# Nanobody variants against a Streptomyces DUF4145 domain-containing protein

The target is a DUF4145 domain-containing protein from Streptomyces.

Target sequence: MPLPWNAAADQRLPFPVPDSRAHHFVTQYADMHELVKDLVVPAGVPEAAATVLSTTRELLRQSYYCYEFSTVAVMHSLIAVEIVLRDRIPDAGKKPLHQLIKQGADAGVLTERQAEYLDYGRKIRNGMAHGKTTHAAMPPAMAVPMVTTSFAIVSELCAAPA

Starting nanobody, numbered sequentially along the chain: EVQLVESGGGLVQPGGSLRLSCAASGFSEDSLGMSWVRQAPGKGLEWVATINRKLGATDYVDSVKGRFTISRDNAKKSLYLQMNSLRAEDTAVYYCARFELFIVPFAYRGQGTLVTVSS

Predicted structure:
Amino acid sequence: MPLPWNAAADQRLPFPVPDSRAHHFVTQYADMHELVKDLVVPAGVPEAAATVLSTTRELLRQSYYCYEFSTVAVMHSLIAVEIVLRDRIPDAGKKPLHQLIKQGADAGVLTERQAEYLDYGRKIRNGMAHGKTTHAAMPPAMAVPMVTTSFAIVSELCAAPA
Amino acid sequence: EVQLVESGGGLVQPGGSLRLSCAASGFSEDSLGMSWVRQAPGKGLEWVATINRKLGATDYVDSVKGRFTISRDNAKKSLYLQMNSLRAEDTAVYYCARFELFIVPFAYRGQGTLVTVSS
């Protein structure tokens, strides 16, 4: 059987090992479970948002092996908020997120603070999507509070009367 | 209303040390965590260090790892940054910042304390 798609002169992808940066924030992998265990997917969210939130939590937990996963987790959590926000906004259609945030704030679906937070997250995400390199990582210590905020927004949106 | 007051800045030679303090009237369990951020002359805000509420887990920007130590004293409602082996590139205004639900990161910060590392 031929070698992995890295040819015989190429090296194989290594098996995962703890990221060397993980020892700055936790002692062992089990500590990551403690950091994320209270990120509970709220009842009543759309299935697509529930999947995104579960994946977000896993990305954050697995940042023990890949430090950049904490940044991906933060960005991914905003997708869950967007899914739920589109459900709550009349005629959301294909409107870009900045319009949904503005419309949600104007309609009282989002508080002013929620809208400000989401607009901040949107600008960070858009900068990354356009290939702007920032090594301003969202290390796990910063990513946990940000992901927690995204979970809280989803929970509040799904708990409010339609 | 919680106010954050930084202190301990000053002029220091390269290789020197300083200990920054941040007094907070509401260093409460409702806070998601506390950070030190800095702004060098003519530059934007740079995250320096964070201490997470749950496990007290800490993390640092790569350029300060091994030199700076963030800590907190809940009884004194204070956050600290021990800065050792200071370099010229550490020259900045240092702010302590508080994470809160729905507040843009680093928007909730004090007035800052100036650290100048110079011969």
């Amino acid at each position: 059987m031929p070698l992995p798609w890295n040819a015989a002169a190429d090296q194989r992808l290594p098996f995962p090992v703890p990221d060397s940066r993980a020892h700055h924030f936790v002692t062992q992998y089990a500590d990551m479970h403690e950091l994320v265990k209270d990120l509970v997917v709220p009842a009543g969210v759309p299935e697509a948002a529930a999947t995104v939130l579960s994946t977000t939590r896993e990305l954050l937990r697995q940042s023990y092996y890949c430090y950049e996963f904490s940044t991906v987790a933060v960005m991914h959590s905003l997708i869950a908020v967007e899914i739920v926000l589109r459900d709550r906004i009349p005629d959301a259609g294909k409107k870009p997120l900045h319009q949904l945030i503005k419309q949600g704030a104007d309609a009282g679906v989002l508080t002013e603070r929620q809208a400000e937070y989401l607009d901040y997250g949107r600008k960070i995400r858009n900068g990354m999507a356009h290939g702007k390199t920032t090594h301003a990582a969202m290390p796990p210590a910063m990513a946990v509070p940000m992901v927690t905020t995204s979970f809280a927004i989803v929970s509040e949106l799904c708990a409010a009367p339609a | 209303e919680v106010q954050l007051v930084e202190s301990g800045g000053g002029l220091v030679q390269p290789g020197g040390s300083l200990r920054l303090s941040c007094a907070a009237s509401g260093f409460s369990e409702d806070s998601l965590g506390m950070s030190w951020v800095r702004q060098a002359p003519g530059k934007g805000l740079e995250w320096v260090a964070t201490i997470n509420r749950k496990l007290g887990a800490t993390d640092y920007v790569d350029s300060v790892k091994g030199r700076f130590t963030i800590s907190r004293d809940n009884a004194k409602k204070s956050l600290y940054l021990q800065m050792n082996s200071l370099r010229a590139e550490d020259t900045a205004v240092y702010y302590c910042a508080r994470f809160e639900l729905f507040i843009v990161p680093f928007a909730y910060r004090g007035q800052g304390t100036l650290v100048t590392v110079s011969s």

All structures and outcomes here come from computational prediction, and none is measured in an experiment.

1. What happens when the binder changes from I to W at position 103? Result: The change is predicted to be severely damaging. I103 rests against target R113, whereas the variant cannot be placed reliably on the target. The bulky indole may not fit there.

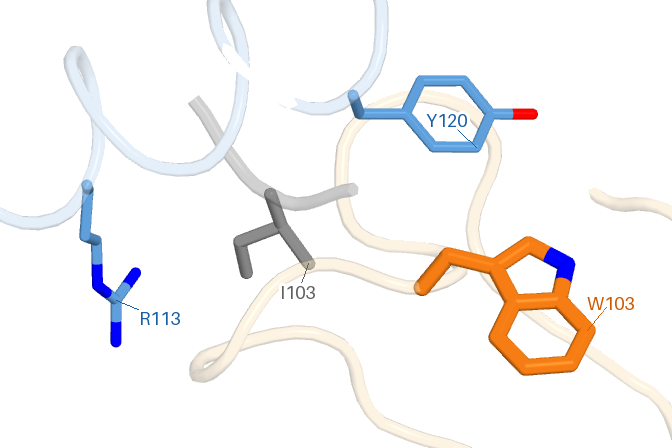
I to W at position 103, overlaid on the earlier pose, with the old side chain gray, the new one orange and target R113 and Y120 blue. The close-ups each come from a single predicted structure, whose polar contacts are dashed; the description keeps to bonds found in a majority of the models.

2. How does F to L at position 99 fare? Result: It scores above the start and becomes the working design. L99 keeps the contact with target P145 and adds M142, which binder T50 now also reaches. A smaller hydrophobic side chain may let these surfaces settle closer together.

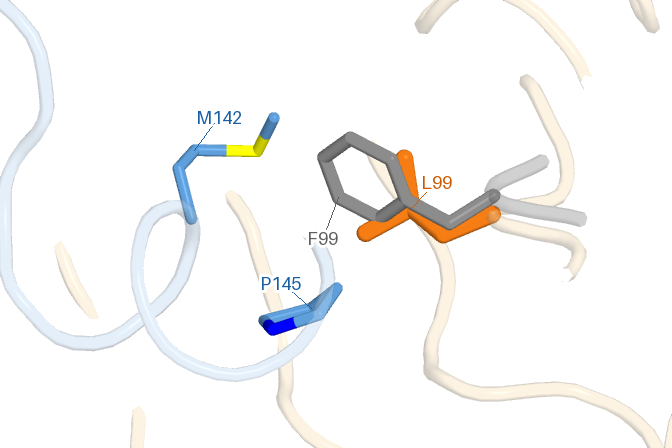
F to L at position 99, with target M142 and P145.

3. What does D to F at position 59 do? Result: Predicted binding is much weaker. D59 hydrogen-bonds to target Y67 and touches A141, while the variant has no dependable binding mode. A phenyl ring cannot accept that hydrogen bond, a likely reason for the drop.

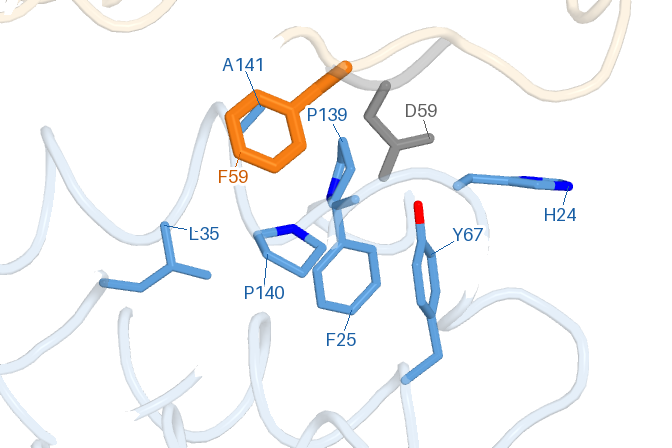
D to F at position 59, near target F25, Y67 and A141.

4. What about L to Q at position 99 with L to N at position 101? Result: The predicted effect is strongly negative. L99 covers target M142 and P145, and L101 covers T148, T149 and A152. With polar amides at both positions the pose becomes uncertain, perhaps through lost hydrophobic packing, though neither change can be blamed alone.

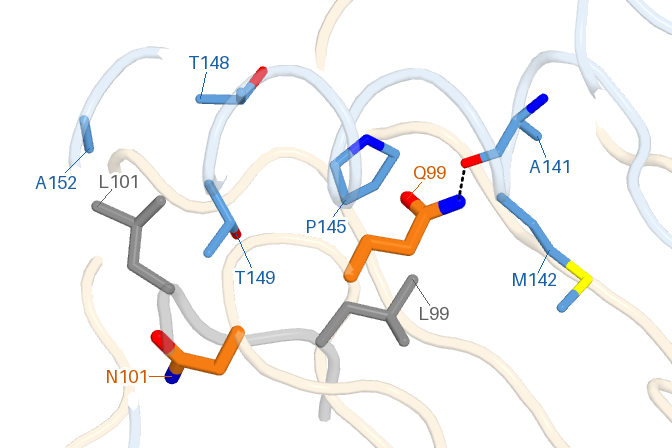
L to Q at position 99 and L to N at position 101, near target M142, P145, T148 and T149.

5. How does P to T at position 105 compare? Result: It scores far below the working design. P105 nestles against target Y120, M142 and M146, and the variant yields no trustworthy complex. Proline probably supplies both a nonpolar surface and a restraint on the shape of CDR3.

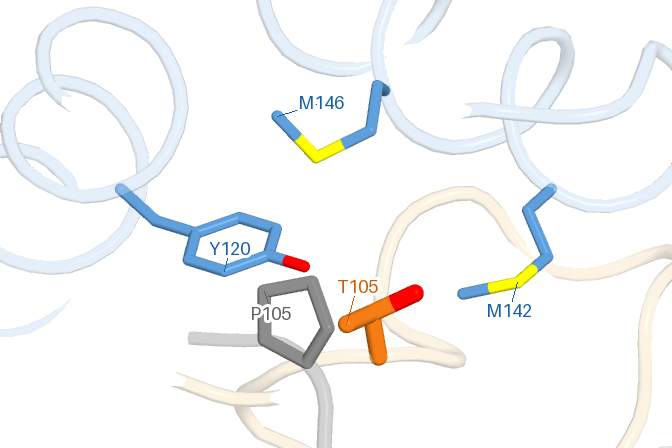
P to T at position 105, with target Y120, M142 and M146.

6. What follows from T to I at position 50? Result: It is expected to hurt. Either residue touches target A141 and M142, but binder K54, L55 and F102 lose their packing against target L35, D31 and E156, respectively. The larger side chain may nudge the binder out of position.

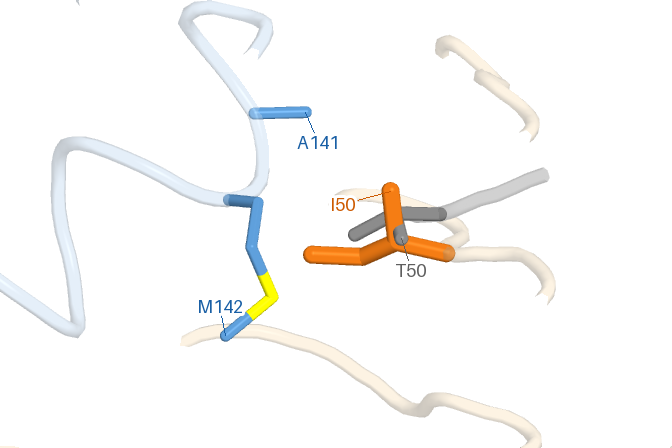
T to I at position 50, with target A141 and M142.

7. What is the effect of L to R at position 99? Result: Predicted binding is far weaker. Leucine lies against target M142 and P145, whereas arginine leaves the binder's placement unresolved. This nonpolar patch seems poorly suited to a long, charged side chain.

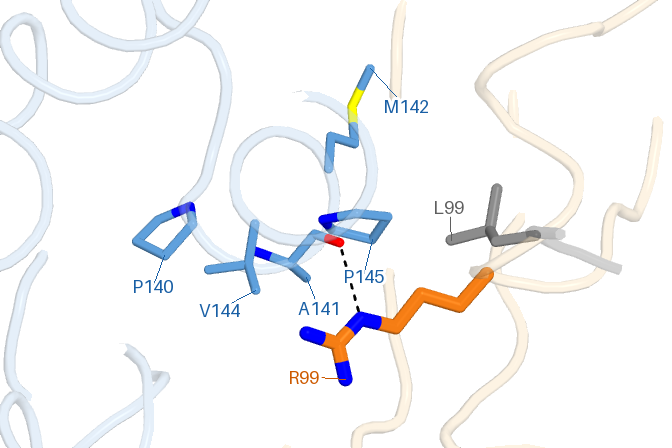
L to R at position 99, near target A141, M142 and P145.

8. What happens with N to L at position 52 and L to A at position 55? Result: The pair is predicted to be highly advantageous and enters the working design. N52 only grazes the target, while L52 sits against its F25, A141, V144 and P145. A55 keeps target L35 but gives up D31 and E34. Binder A57 gains contact with L35 as K54 loses it, and L99 leaves target P145. Filling a hydrophobic patch and withdrawing a leucine from acidic neighbors could both contribute, but their shares cannot be separated.

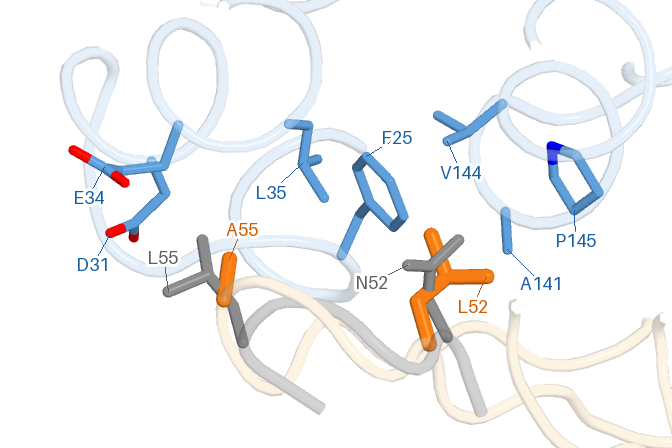
N to L at position 52 and L to A at position 55, near target F25, E34, L35, A141 and V144.

9. How does F to I at position 102 fare? Result: The variant scores far below the working design. F102 spans target Q114, T149, A152, I153 and E156, while I102 meets Y120 and M146 instead. Binder L101 and V104 also lose contacts, suggesting that the aromatic ring anchors the loop.

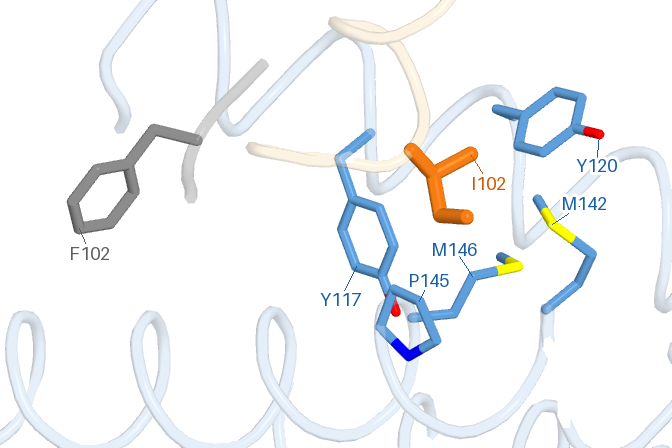
F to I at position 102, with the earlier binder overlaid on the new pose, near target Y117, Y120 and M146.

10. What does V to F at position 104 do? Result: It is expected to hurt greatly. Valine touches target E116 and Y120, but phenylalanine retains only Y120. The ring may be too large here, although this small contact difference does not fully explain the drop.

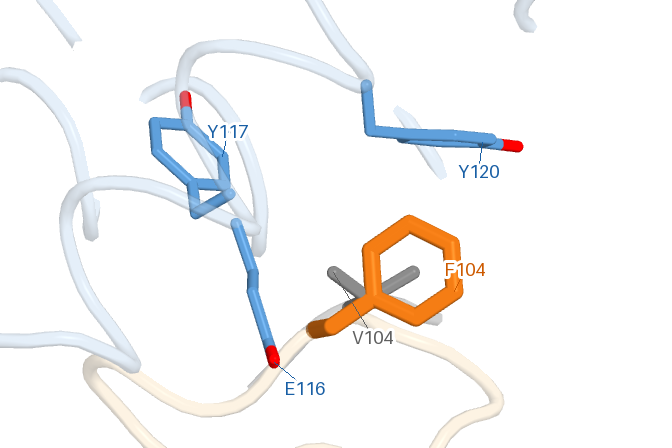
V to F at position 104, with target E116, Y117 and Y120.

11. What about L to I at position 32 with V to G at position 104? Result: The predicted effect is strongly negative. I32 still meets target P145, but G104 loses hold of E116 and Y120. Binder A55 and A57 leave target L35, and binder T58 loses its backbone hydrogen bond to F25. Glycine may loosen CDR3, though the reshaped side chain at position 32 could also matter.

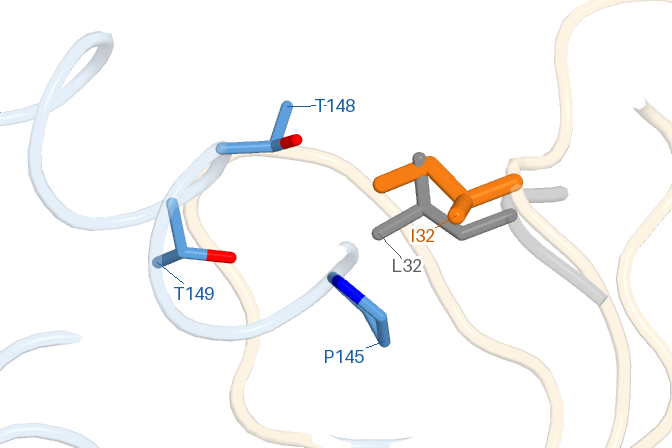
L to I at position 32, with target P145, T148 and T149.

12. How does L to D at position 32 compare? Result: Predicted binding is much weaker. The contact with target P145 persists, and binder K54 regains target L35, so contacts alone do not explain this. Holding a charged carboxylate against a nonpolar proline ring is plausibly costly.

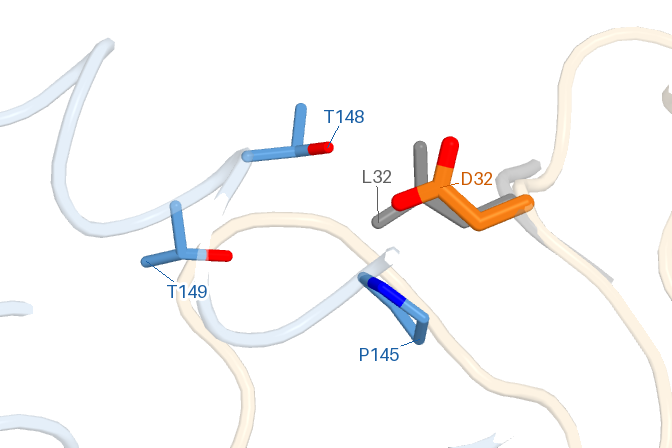
L to D at position 32, with target P145, T148 and T149.

13. What follows from D to K at position 59? Result: The change is predicted to be severely damaging. D59 touches target F25 and hydrogen-bonds to Y67, while the variant cannot be positioned with confidence. Lysine, like phenylalanine, is larger and cannot accept that bond, pointing to a need for a short acceptor.

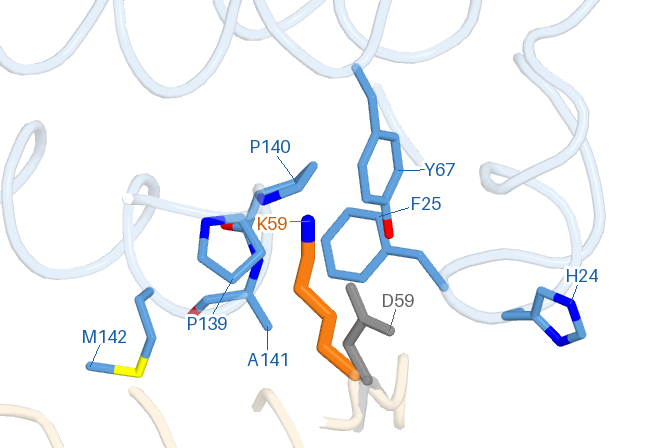
D to K at position 59, overlaid on the earlier pose, near target F25, Y67 and A141.

14. What is the effect of R to N at position 53? Result: It is predicted to be tolerated, scoring about level with the working design, and is not carried forward. Neither side chain engages the target consistently. Binder K54 picks up target L35 without evident benefit.

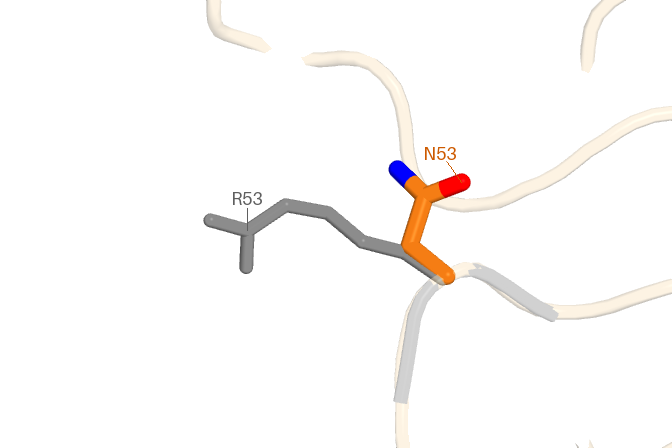
R to N at position 53, with no target residue near enough to be drawn.

15. What does T to R at position 58 do? Result: The predicted effect is positive, and R58 joins the working design. The backbone-to-backbone hydrogen bond with target F25 remains, while a hydrogen bond to the backbone of target H24 disappears. These contacts do not account for the gain.

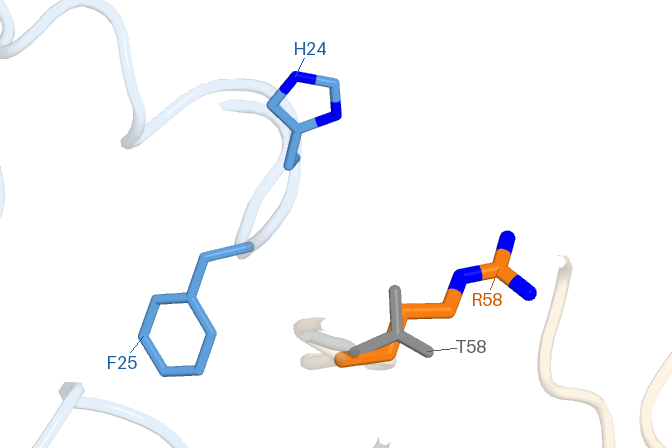
T to R at position 58, with target H24 and F25.

16. How do F to W at position 102 and V to T at position 104 fare together? Result: They score below the working design. W102 keeps the partners of F102 and adds target R113, and binder D59 gains target F25. T104 holds target Y120 but loses E116. The cost could lie in the larger ring, the polar threonine or both.

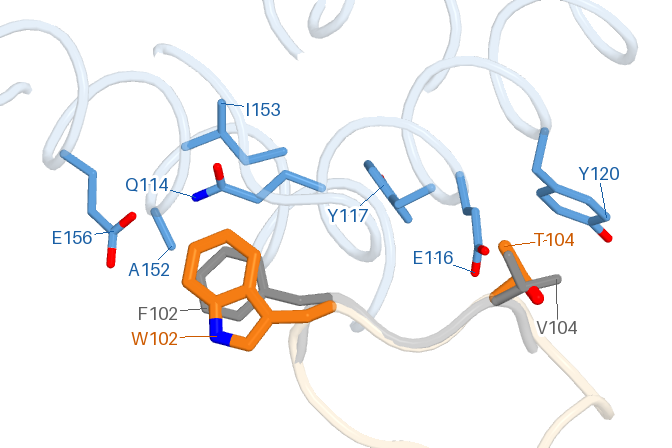
F to W at position 102 and V to T at position 104, near target Q114, E116, Y120 and I153.

17. What about L to N at position 101 with Y to L at position 108? Result: Predicted binding is weaker. L101 lies along target T148, T149 and A152, whereas N101 only brushes the threonines, and binder P105 loses target M142. Position 108 has no lasting target contact in either form. Lost packing at 101 is a plausible cause, but an indirect effect from 108 remains possible.

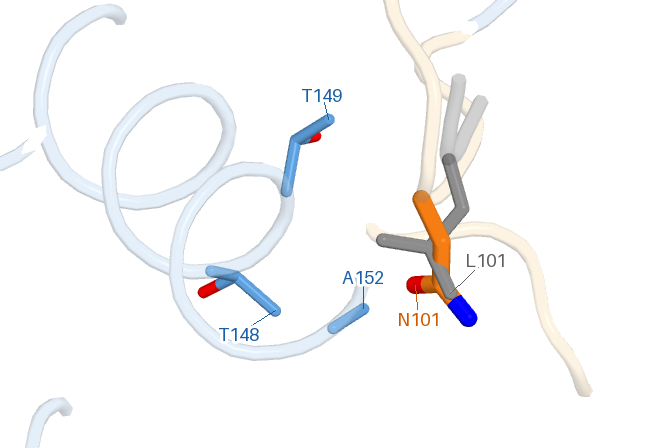
L to N at position 101, with target T148, T149 and A152.

18. How does L to F at position 101 compare? Result: It is expected to hurt. F101 keeps target T148 and A152 but loses T149, while binder D59 adds packing against target Y67. A flat ring may follow this helix surface less well than leucine does.

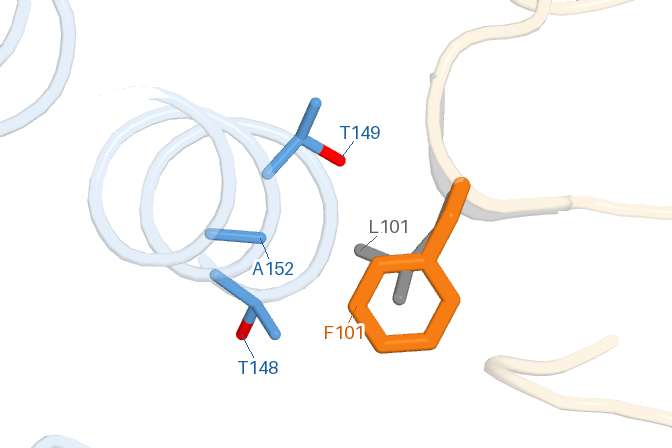
L to F at position 101, with target T148, T149 and A152.

The best design overall is the one from step 15, with predicted binding far stronger than that of the start. It carries N to L at position 52, L to A at position 55, T to R at position 58 and F to L at position 99.

Final sequence: EVQLVESGGGLVQPGGSLRLSCAASGFSEDSLGMSWVRQAPGKGLEWVATILRKAGARDYVDSVKGRFTISRDNAKKSLYLQMNSLRAEDTAVYYCARLELFIVPFAYRGQGTLVTVSS

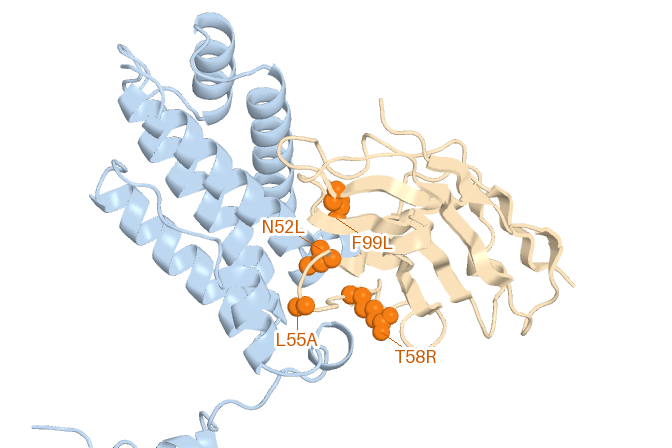
The final complex, with the target pale blue, the binder pale orange and the side chains that differ from the start as orange spheres.

The predictions favor a binder that covers the target helix from A141 to E156 with hydrophobic side chains of well-matched size. That means leucine at binder positions 32, 99 and 101, phenylalanine at 102, and leucine at 52 paired with alanine at 55. Along the target helix bearing R113, E116 and Y120, they favor the binder's nonpolar run of I103, V104 and P105. The preferred polar contacts join binder D59 to target Y67 and the backbone of binder R58 to target F25. Binder K54 also forms a salt bridge with target D38, and binder W47 and F106 touch target M142, though no step tests these positions.

The predictions argue against charge at binder positions 32 and 99, against losing the hydrogen-bond acceptor at 59, and against giving up the aromatic ring at 102 or the proline at 105. They also disfavor the bulkier residues tried at 50, 101, 103 and 104, which suggests that fit matters more here than added hydrophobic surface.